A minibinder against a RelE family toxin

The binder covered a surface formed by the N-terminal segment, a strand and two helices of a type II toxin-antitoxin system RelE family toxin from Nonomuraea glycinis. The structures and binding outcomes described here were all computed, and none was measured.

Target sequence: MTLRTIIWEPPTHEIATQMPERVRRLLLTLVADLATGPIPPKDALSDAHIPEAYEIHTSQLTVKFTIYDDEVRVLVLRSNS

Starting binder, 71 residues: SKLSKFEIDFLFPFFDDEEKKNAEKFMEKAKKFAGMSREEYNKELDKLFEDFIKEGYSPFIVFVYSALKNA

This is the structural model for those sequences.
């Protein structure tokens, strides 16, 4: 099992507290999976705008993050409506 | 080695009642590591987290683990 610490770049934690509760729980589930699971494939999530960053789009949220063996860092959050 | 106000206010509203109880249990057990070096404390937190996952607790406990490790 891989264990990573989770770092919330400001102001992502404030943005997360403003999300509807359902969207926030989806976000927490996603981040928990990133903190305990495999590093995602580079070609699936890579975004050239932020070097070595991944980006996940769903119908409800967008998350940009970096992920290493010991850390996942949430860089940008946006609630999609 | 305690959670910040943000982590409590951010995390606990999204935990169901069982997840909150389990988070409190994790924090209570982690208090037994007080006084250890940072290196030993982190090693014990890793073991505690693995024990919780083996018992079938929600992976949301990883947020509590991370907050204590970053403190």
């Amino acid at each position: 099992m891989t264990l990573r610490t989770i770092i919330w770049e400001p102001p992502t934690h404030e943005i997360a507290t403003q999300m509807p509760e359902r969207v926030r729980r989806l976000l927490l589930t996603l981040v928990a999976d990133l903190a305990t699971g495999p590093i995602p494939p580079k070609d699936a999530l890579s975004d050239a705008h932020i070097p070595e960053a991944y980006e996940i789009h769903t119908s409800q949220l967008t998350v940009k993050f970096t992920i290493y063996d010991d850390e996942v860092r949430v860089l940008v959050l946006r609630s999609n409506s | 080695s305690k959670l910040s106000k943000f982590e409590i206010d951010f995390l606990f509203p999204f935990f169901d009642d069982e997840e909150k109880k389990n988070a409190e249990k994790f924090m209570e057990k982690a208090k037994k590591f007080a006084g250890m070096s940072r290196e030993e404390y982190n090693k014990e937190l890793d073991k505690l987290f693995e024990d919780f996952i083996k018992e079938g607790y929600s992976p949301f406990i990883v947020f509590v683990y991370s907050a204590l490790k970053n403190a």

In this first incumbent, helix 1 lay against the target's helices, helix 2 supplied a salt bridge, helix 3 covered the N-terminal segment, and helix 4 spanned the strand and a helix.

The first variant changed phenylalanine 49 to tyrosine and serine 66 to arginine, and the predicted verdict was strongly detrimental. In helix 3, Phe49 had covered target Met1 and Leu3, while Ser66 in helix 4 had hydrogen-bonded to the backbone of target Ile6. The variant could not be placed reliably on the target. Arginine may have been too bulky so near the strand.

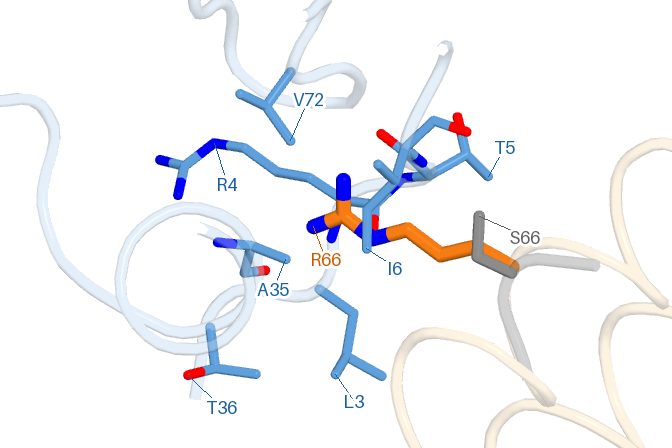
Serine 66 to arginine, overlaid on the earlier pose near target Thr5 and Ile6, with the old side chain gray, the new one orange and target residues blue. Each close-up shows one of several predicted models, with close polar atoms joined by dashes; the description keeps to bonds found in a majority of the models.

For predicted binding, changing valine 62 to isoleucine and phenylalanine 63 to valine in helix 4 was detrimental. Phe63 had reached target Ile6, Leu28, Val31 and Ala32, whereas valine reached only Leu28. Ile62 kept target Ala32 and traded Thr36 for Ile6 and Ala35, apparently without making up for the missing ring.

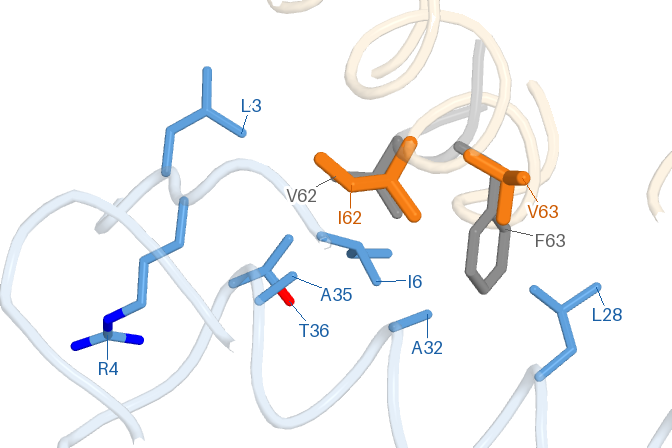
Valine 62 to isoleucine and phenylalanine 63 to valine, near target Ile6, Leu28 and Ala32.

Where phenylalanine 6 went to tryptophan and asparagine 70 to glutamate, modelled affinity slipped. Trp6 in helix 1 kept target His13 and added Trp8. In helix 4, however, Glu70 lost the hydrogen bond to the backbone of target Ile6, and binder Ser66 and Lys69 left target Thr5. Glutamate lacks asparagine's side-chain donor, which may explain the loosening.

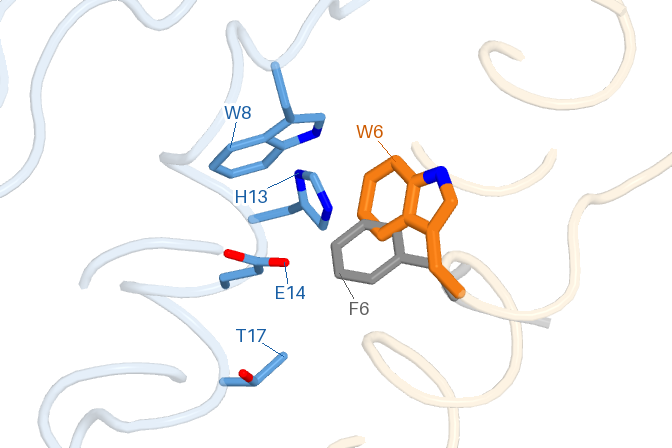
Phenylalanine 6 to tryptophan, near target Trp8 and His13.

The computed verdict on phenylalanine 10 to leucine with serine 66 to tryptophan was strongly detrimental. No dependable complex emerged. Phe10 in helix 1 had contacted target Trp8, Ala16, Thr17 and Leu28, so lost packing there, crowding at the strand by tryptophan, or both could have been responsible.

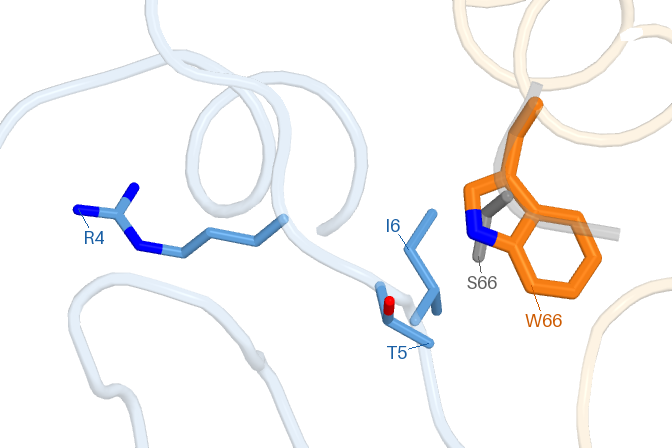
Serine 66 to tryptophan, near target Arg4, Thr5 and Ile6.

For binding to the target, leucine 11 to isoleucine with aspartate 46 to glutamate was predicted to be beneficial. In helix 1, Leu11 had only grazed target Leu28, but Ile11 rested against both Leu28 and Trp8. In helix 3, the longer Glu46 firmed up a marginal contact with target Leu3. Closer packing plausibly helped, and this variant became the incumbent.

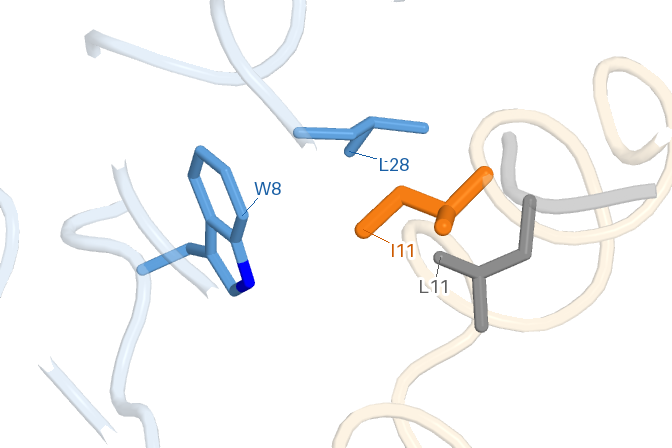
Leucine 11 to isoleucine, near target Trp8 and Leu28.

Where phenylalanine 49 went to isoleucine and tyrosine 65 to methionine, predicted affinity fell sharply. Ile49 still met target Met1 and Leu3, but Met65 in helix 4 scarcely reached Leu3, against which the tyrosine had lain. Binder Asn70 also lost its bond to target Ile6, suggesting that one or both rings had helped seat helix 4.

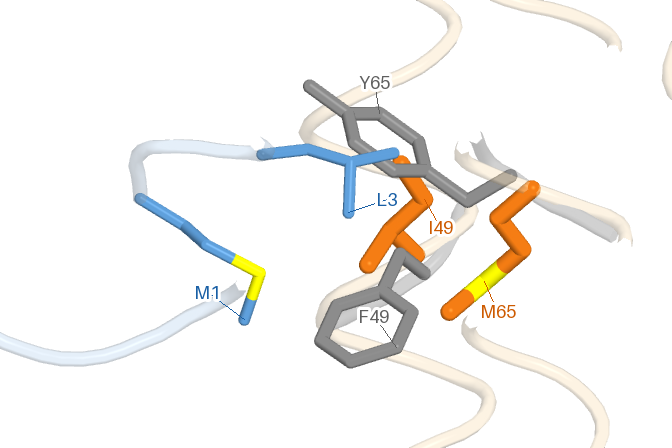
Phenylalanine 49 to isoleucine and tyrosine 65 to methionine near target Met1 and Leu3, with the old binder overlaid on the new pose.

The variant changing phenylalanine 49 to isoleucine and phenylalanine 60 to isoleucine was judged detrimental in the prediction. This time Ile49 lost target Met1. In helix 4, Ile60 kept target Leu28 but gave up Arg25 and Thr29. A new hydrogen bond from binder Lys69 to target Thr5 seemingly could not offset the shorter reach of these side chains.

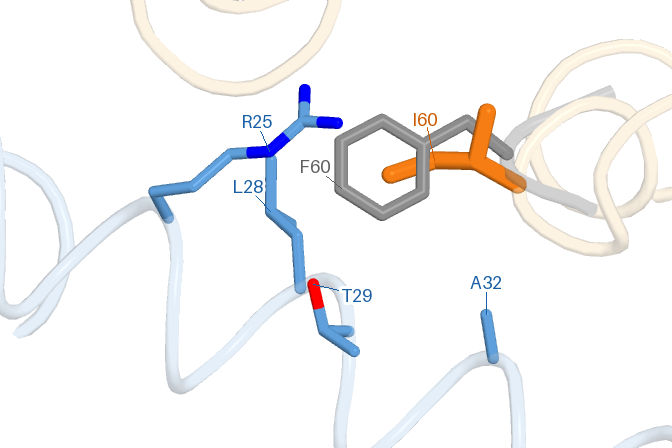
Phenylalanine 60 to isoleucine, near target Arg25, Leu28 and Thr29.

For modelled binding, glutamate 7 to isoleucine with tyrosine 65 to phenylalanine was detrimental. Neither residue at position 7 of helix 1 held a lasting contact, and Phe65 still met target Leu3, so the local contacts did not explain the result. Elsewhere, helix 1 gained some contacts, but Phe6 lost target His13 and Ile11 lost target Trp8.

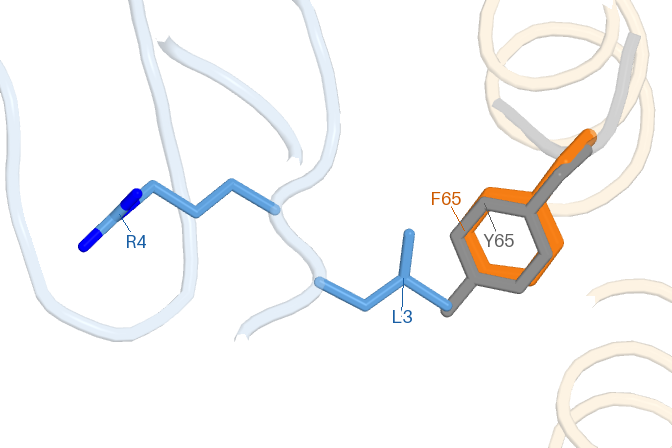
Tyrosine 65 to phenylalanine, near target Leu3 and Arg4.

Where isoleucine 11 went to tryptophan and phenylalanine 14 to glutamate in helix 1, expected affinity dropped. Trp11 lost the packing against target Trp8 and Leu28. Glu14 kept the backbone hydrogen bond to target Arg25 and added a salt bridge with Arg24, but sat close to target Glu21, where repulsion may have cancelled that gain.

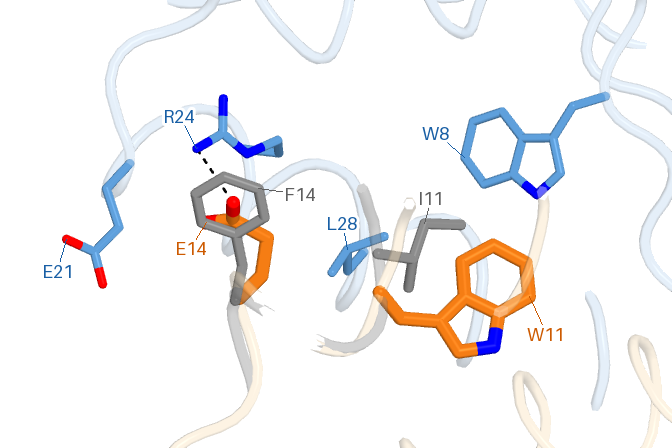
Isoleucine 11 to tryptophan and phenylalanine 14 to glutamate, near target Trp8, Glu21, Arg24 and Leu28.

The predicted verdict on glutamate 19 to arginine with phenylalanine 49 to valine was detrimental. Glu19 in helix 2 had formed a salt bridge with target Arg25, and the replacement brought two positive charges together instead. Val49 also lost target Met1. Either change could have contributed.

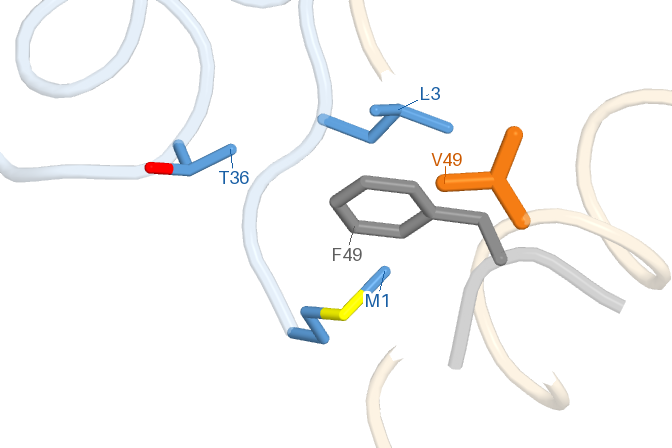
Phenylalanine 49 to valine, near target Met1 and Leu3.

For predicted binding, phenylalanine 14 to leucine was beneficial. Leu14 kept the contact with target Arg24 and the backbone hydrogen bond to Arg25, and also settled against Leu28. The smaller, branched side chain probably fitted better beside this target helix. It was carried into the incumbent.

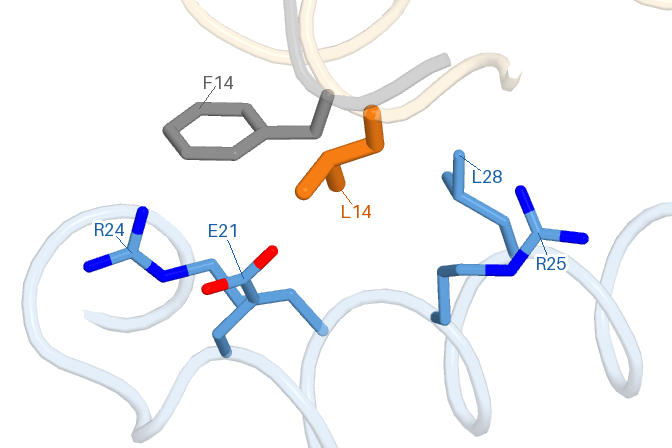
Phenylalanine 14 to leucine, near target Arg24, Arg25 and Leu28.

Where proline 13 went to lysine and glutamate 39 to lysine, modelled affinity climbed. Neither original residue had engaged the target steadily. Lys13 merely brushed target Thr17, and Lys39 in helix 3 stayed clear. Nearby, binder Glu7 gained packing and a hydrogen bond with target His13, and Phe10 took over target Trp8 from Phe6 and Ile11. Removing proline may have relaxed helix 1, although neither replacement was tested alone. Both joined the incumbent.

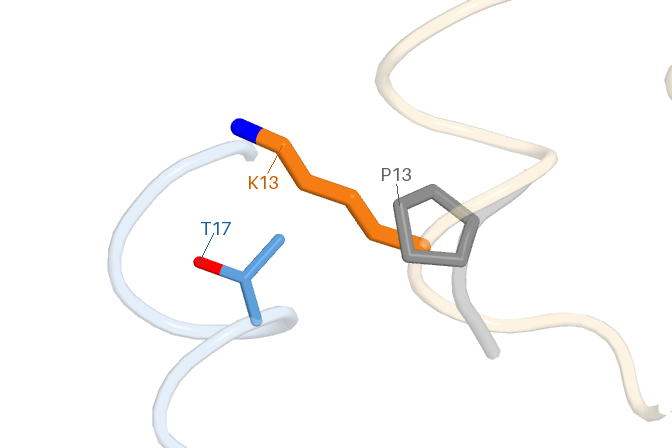
Proline 13 to lysine near target Thr17, with the old binder overlaid on the new pose.

The variant changing phenylalanine 10 to valine and tyrosine 65 to isoleucine was computed to be strongly detrimental. Val10 kept target His13 but lost Trp8 and Ala16, and Ile65 hardly reached target Leu3. Hydrogen bonds from binder Glu7 and Leu14 also disappeared. The smaller side chains probably left gaps at two separate parts of the interface.

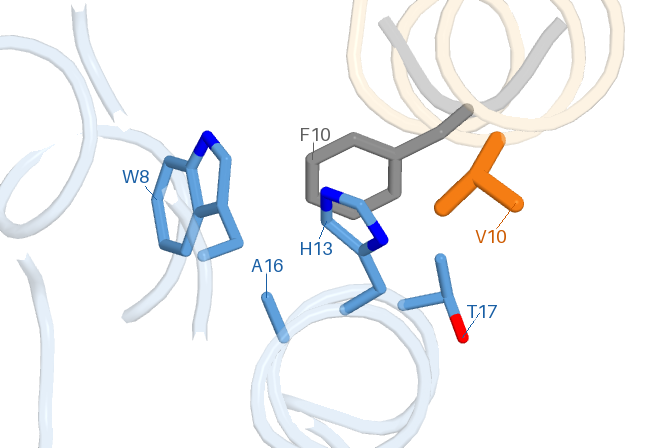
Phenylalanine 10 to valine, near target Trp8, His13 and Ala16.

For binding to the target, glutamate 19 to serine was predicted to be strongly detrimental. Short, neutral serine could not reproduce the salt bridge with target Arg25, and no trustworthy bound arrangement was found. As a lone replacement, it showed the importance of Glu19 directly, most likely through that charge pair.

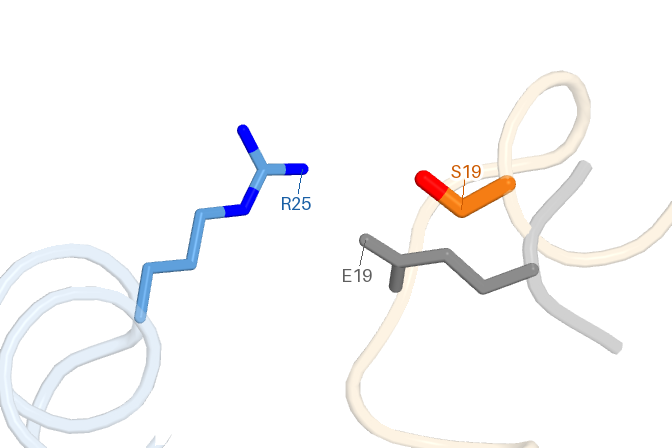
Glutamate 19 to serine, near target Arg25.

Where glutamate 19 went to tyrosine and phenylalanine 60 to leucine, computed affinity fell steeply. Tyr19 made no stable contact, and Leu60 kept target Leu28 while losing Thr29 and Ala32. Target Arg25 lost both its salt bridge to position 19 and its bond to the backbone of binder Leu14, which likely compounded the thinner packing.

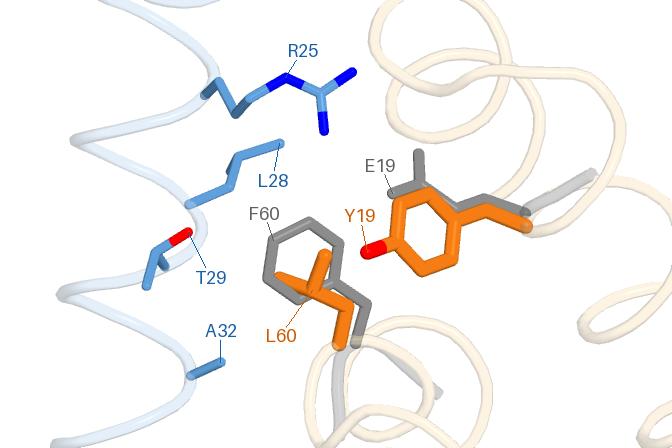
Glutamate 19 to tyrosine and phenylalanine 60 to leucine, near target Arg25, Leu28, Thr29 and Ala32.

The modelled verdict on phenylalanine 49 to isoleucine with valine 62 to glutamate was strongly detrimental. The binder's placement became uncertain. Val62 had nestled among target Ala32, Ala35 and Thr36, where burying a carboxylate would presumably be costly, and losing the ring at position 49 may have added to the damage.

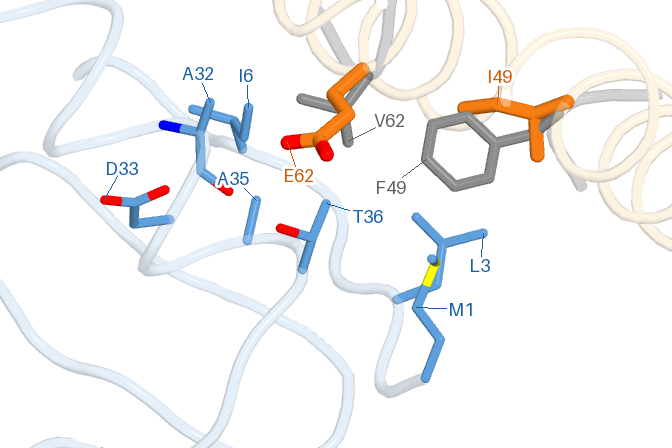
Phenylalanine 49 to isoleucine and valine 62 to glutamate, overlaid on the earlier pose near target Met1, Leu3, Ala32, Ala35 and Thr36.

For expected binding, glutamate 19 to lysine with phenylalanine 60 to leucine was strongly detrimental. There was no reliable structure to interpret. Lysine would plausibly repel target Arg25, while leucine would cover less of the target helix than the ring had.

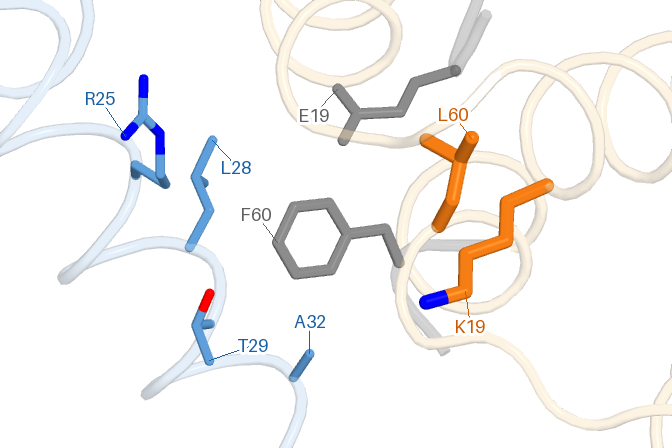
Glutamate 19 to lysine and phenylalanine 60 to leucine, near target Arg25, Leu28, Thr29 and Ala32.

Where glutamate 46 went back to aspartate, predicted affinity was essentially preserved. The contact with target Leu3 became faint at little apparent cost. This hinted that Ile11 had mattered more in the earlier paired gain, though the binder had since changed elsewhere. The incumbent kept Glu46.

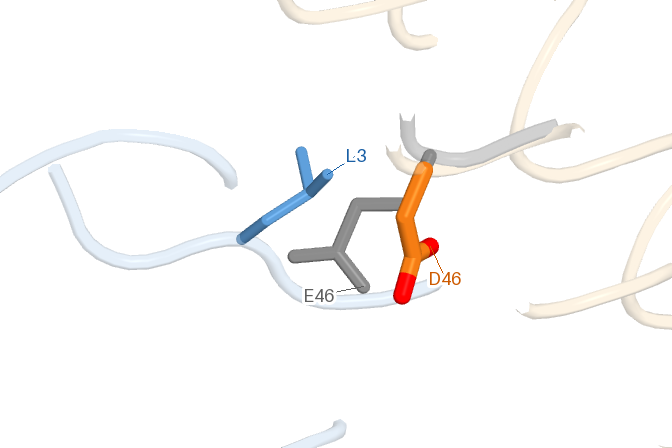
Glutamate 46 to aspartate, near target Leu3.

The variant changing phenylalanine 49 to tyrosine and phenylalanine 60 to tyrosine was predicted to make little difference. Tyr49 kept target Leu3 but lost Met1. Tyr60 lost target Ala32, kept Leu28 and Thr29, and hydrogen-bonded to Thr29 and the backbone of Arg25. Gains and losses seemed to balance, and the incumbent stood. The tolerance of Tyr49 here pointed to Arg66 as the likelier problem in the first variant.

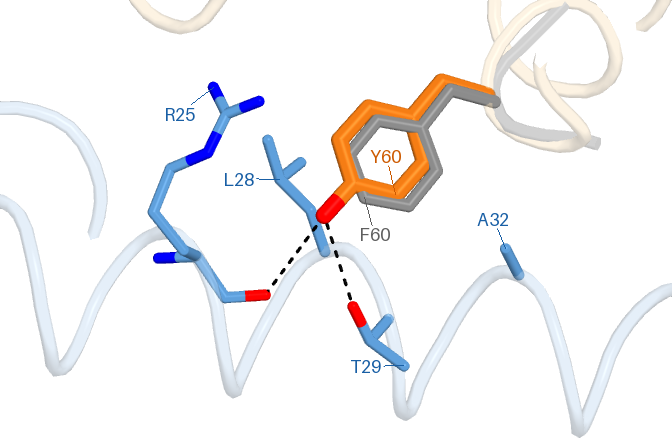
Phenylalanine 60 to tyrosine, near target Arg25, Leu28, Thr29 and Ala32.

The best design carried leucine 11 to isoleucine, proline 13 to lysine, phenylalanine 14 to leucine, glutamate 39 to lysine and aspartate 46 to glutamate. It was predicted to bind far better than the starting binder, with a confidently modelled interface.

Final binder: SKLSKFEIDFIFKLFDDEEKKNAEKFMEKAKKFAGMSRKEYNKELEKLFEDFIKEGYSPFIVFVYSALKNA

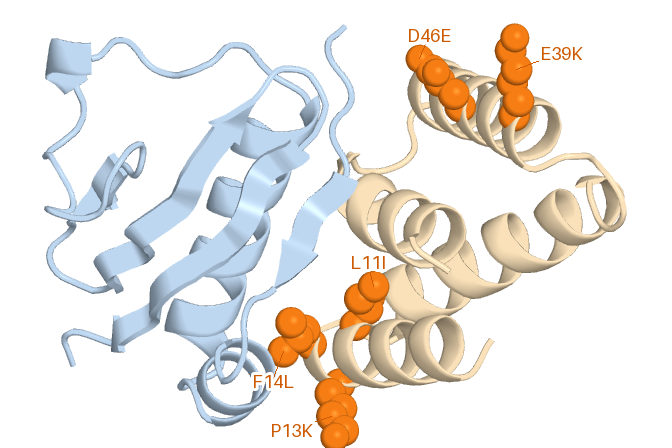
The final complex, with the target pale blue, the binder pale orange and side chains that differ from the start as orange spheres.

Overall, the predictions favored broad aromatic coverage of this target. Binder Phe10 lay over target Trp8, His13 and Ala16, Phe63 bridged the strand and helix, Phe60 covered target Leu28, Thr29 and Ala32, and Phe49 and Tyr65 shared target Leu3. Tyrosine was tolerated at binder positions 49 and 60, whereas every variant removing one of these five rings fared worse, though always with a second replacement present. Aliphatic side chains suited the neighboring binder positions: leucine at 14 and, on less direct evidence, isoleucine at 11 and valine at 62.

Among polar contacts, the predictions most clearly favored binder Glu19 opposite target Arg25, which in the final design also engaged binder Asp16 and the backbone of Leu14. They also favored keeping small Ser66 and the amide of Asn70 bonded to the backbone of target Ile6, and Glu7 beside target His13. They argued against a neutral or positive residue at binder position 19 and, more tentatively, against bulk at 11 or 66 and negative charge at 14, 62 or 70.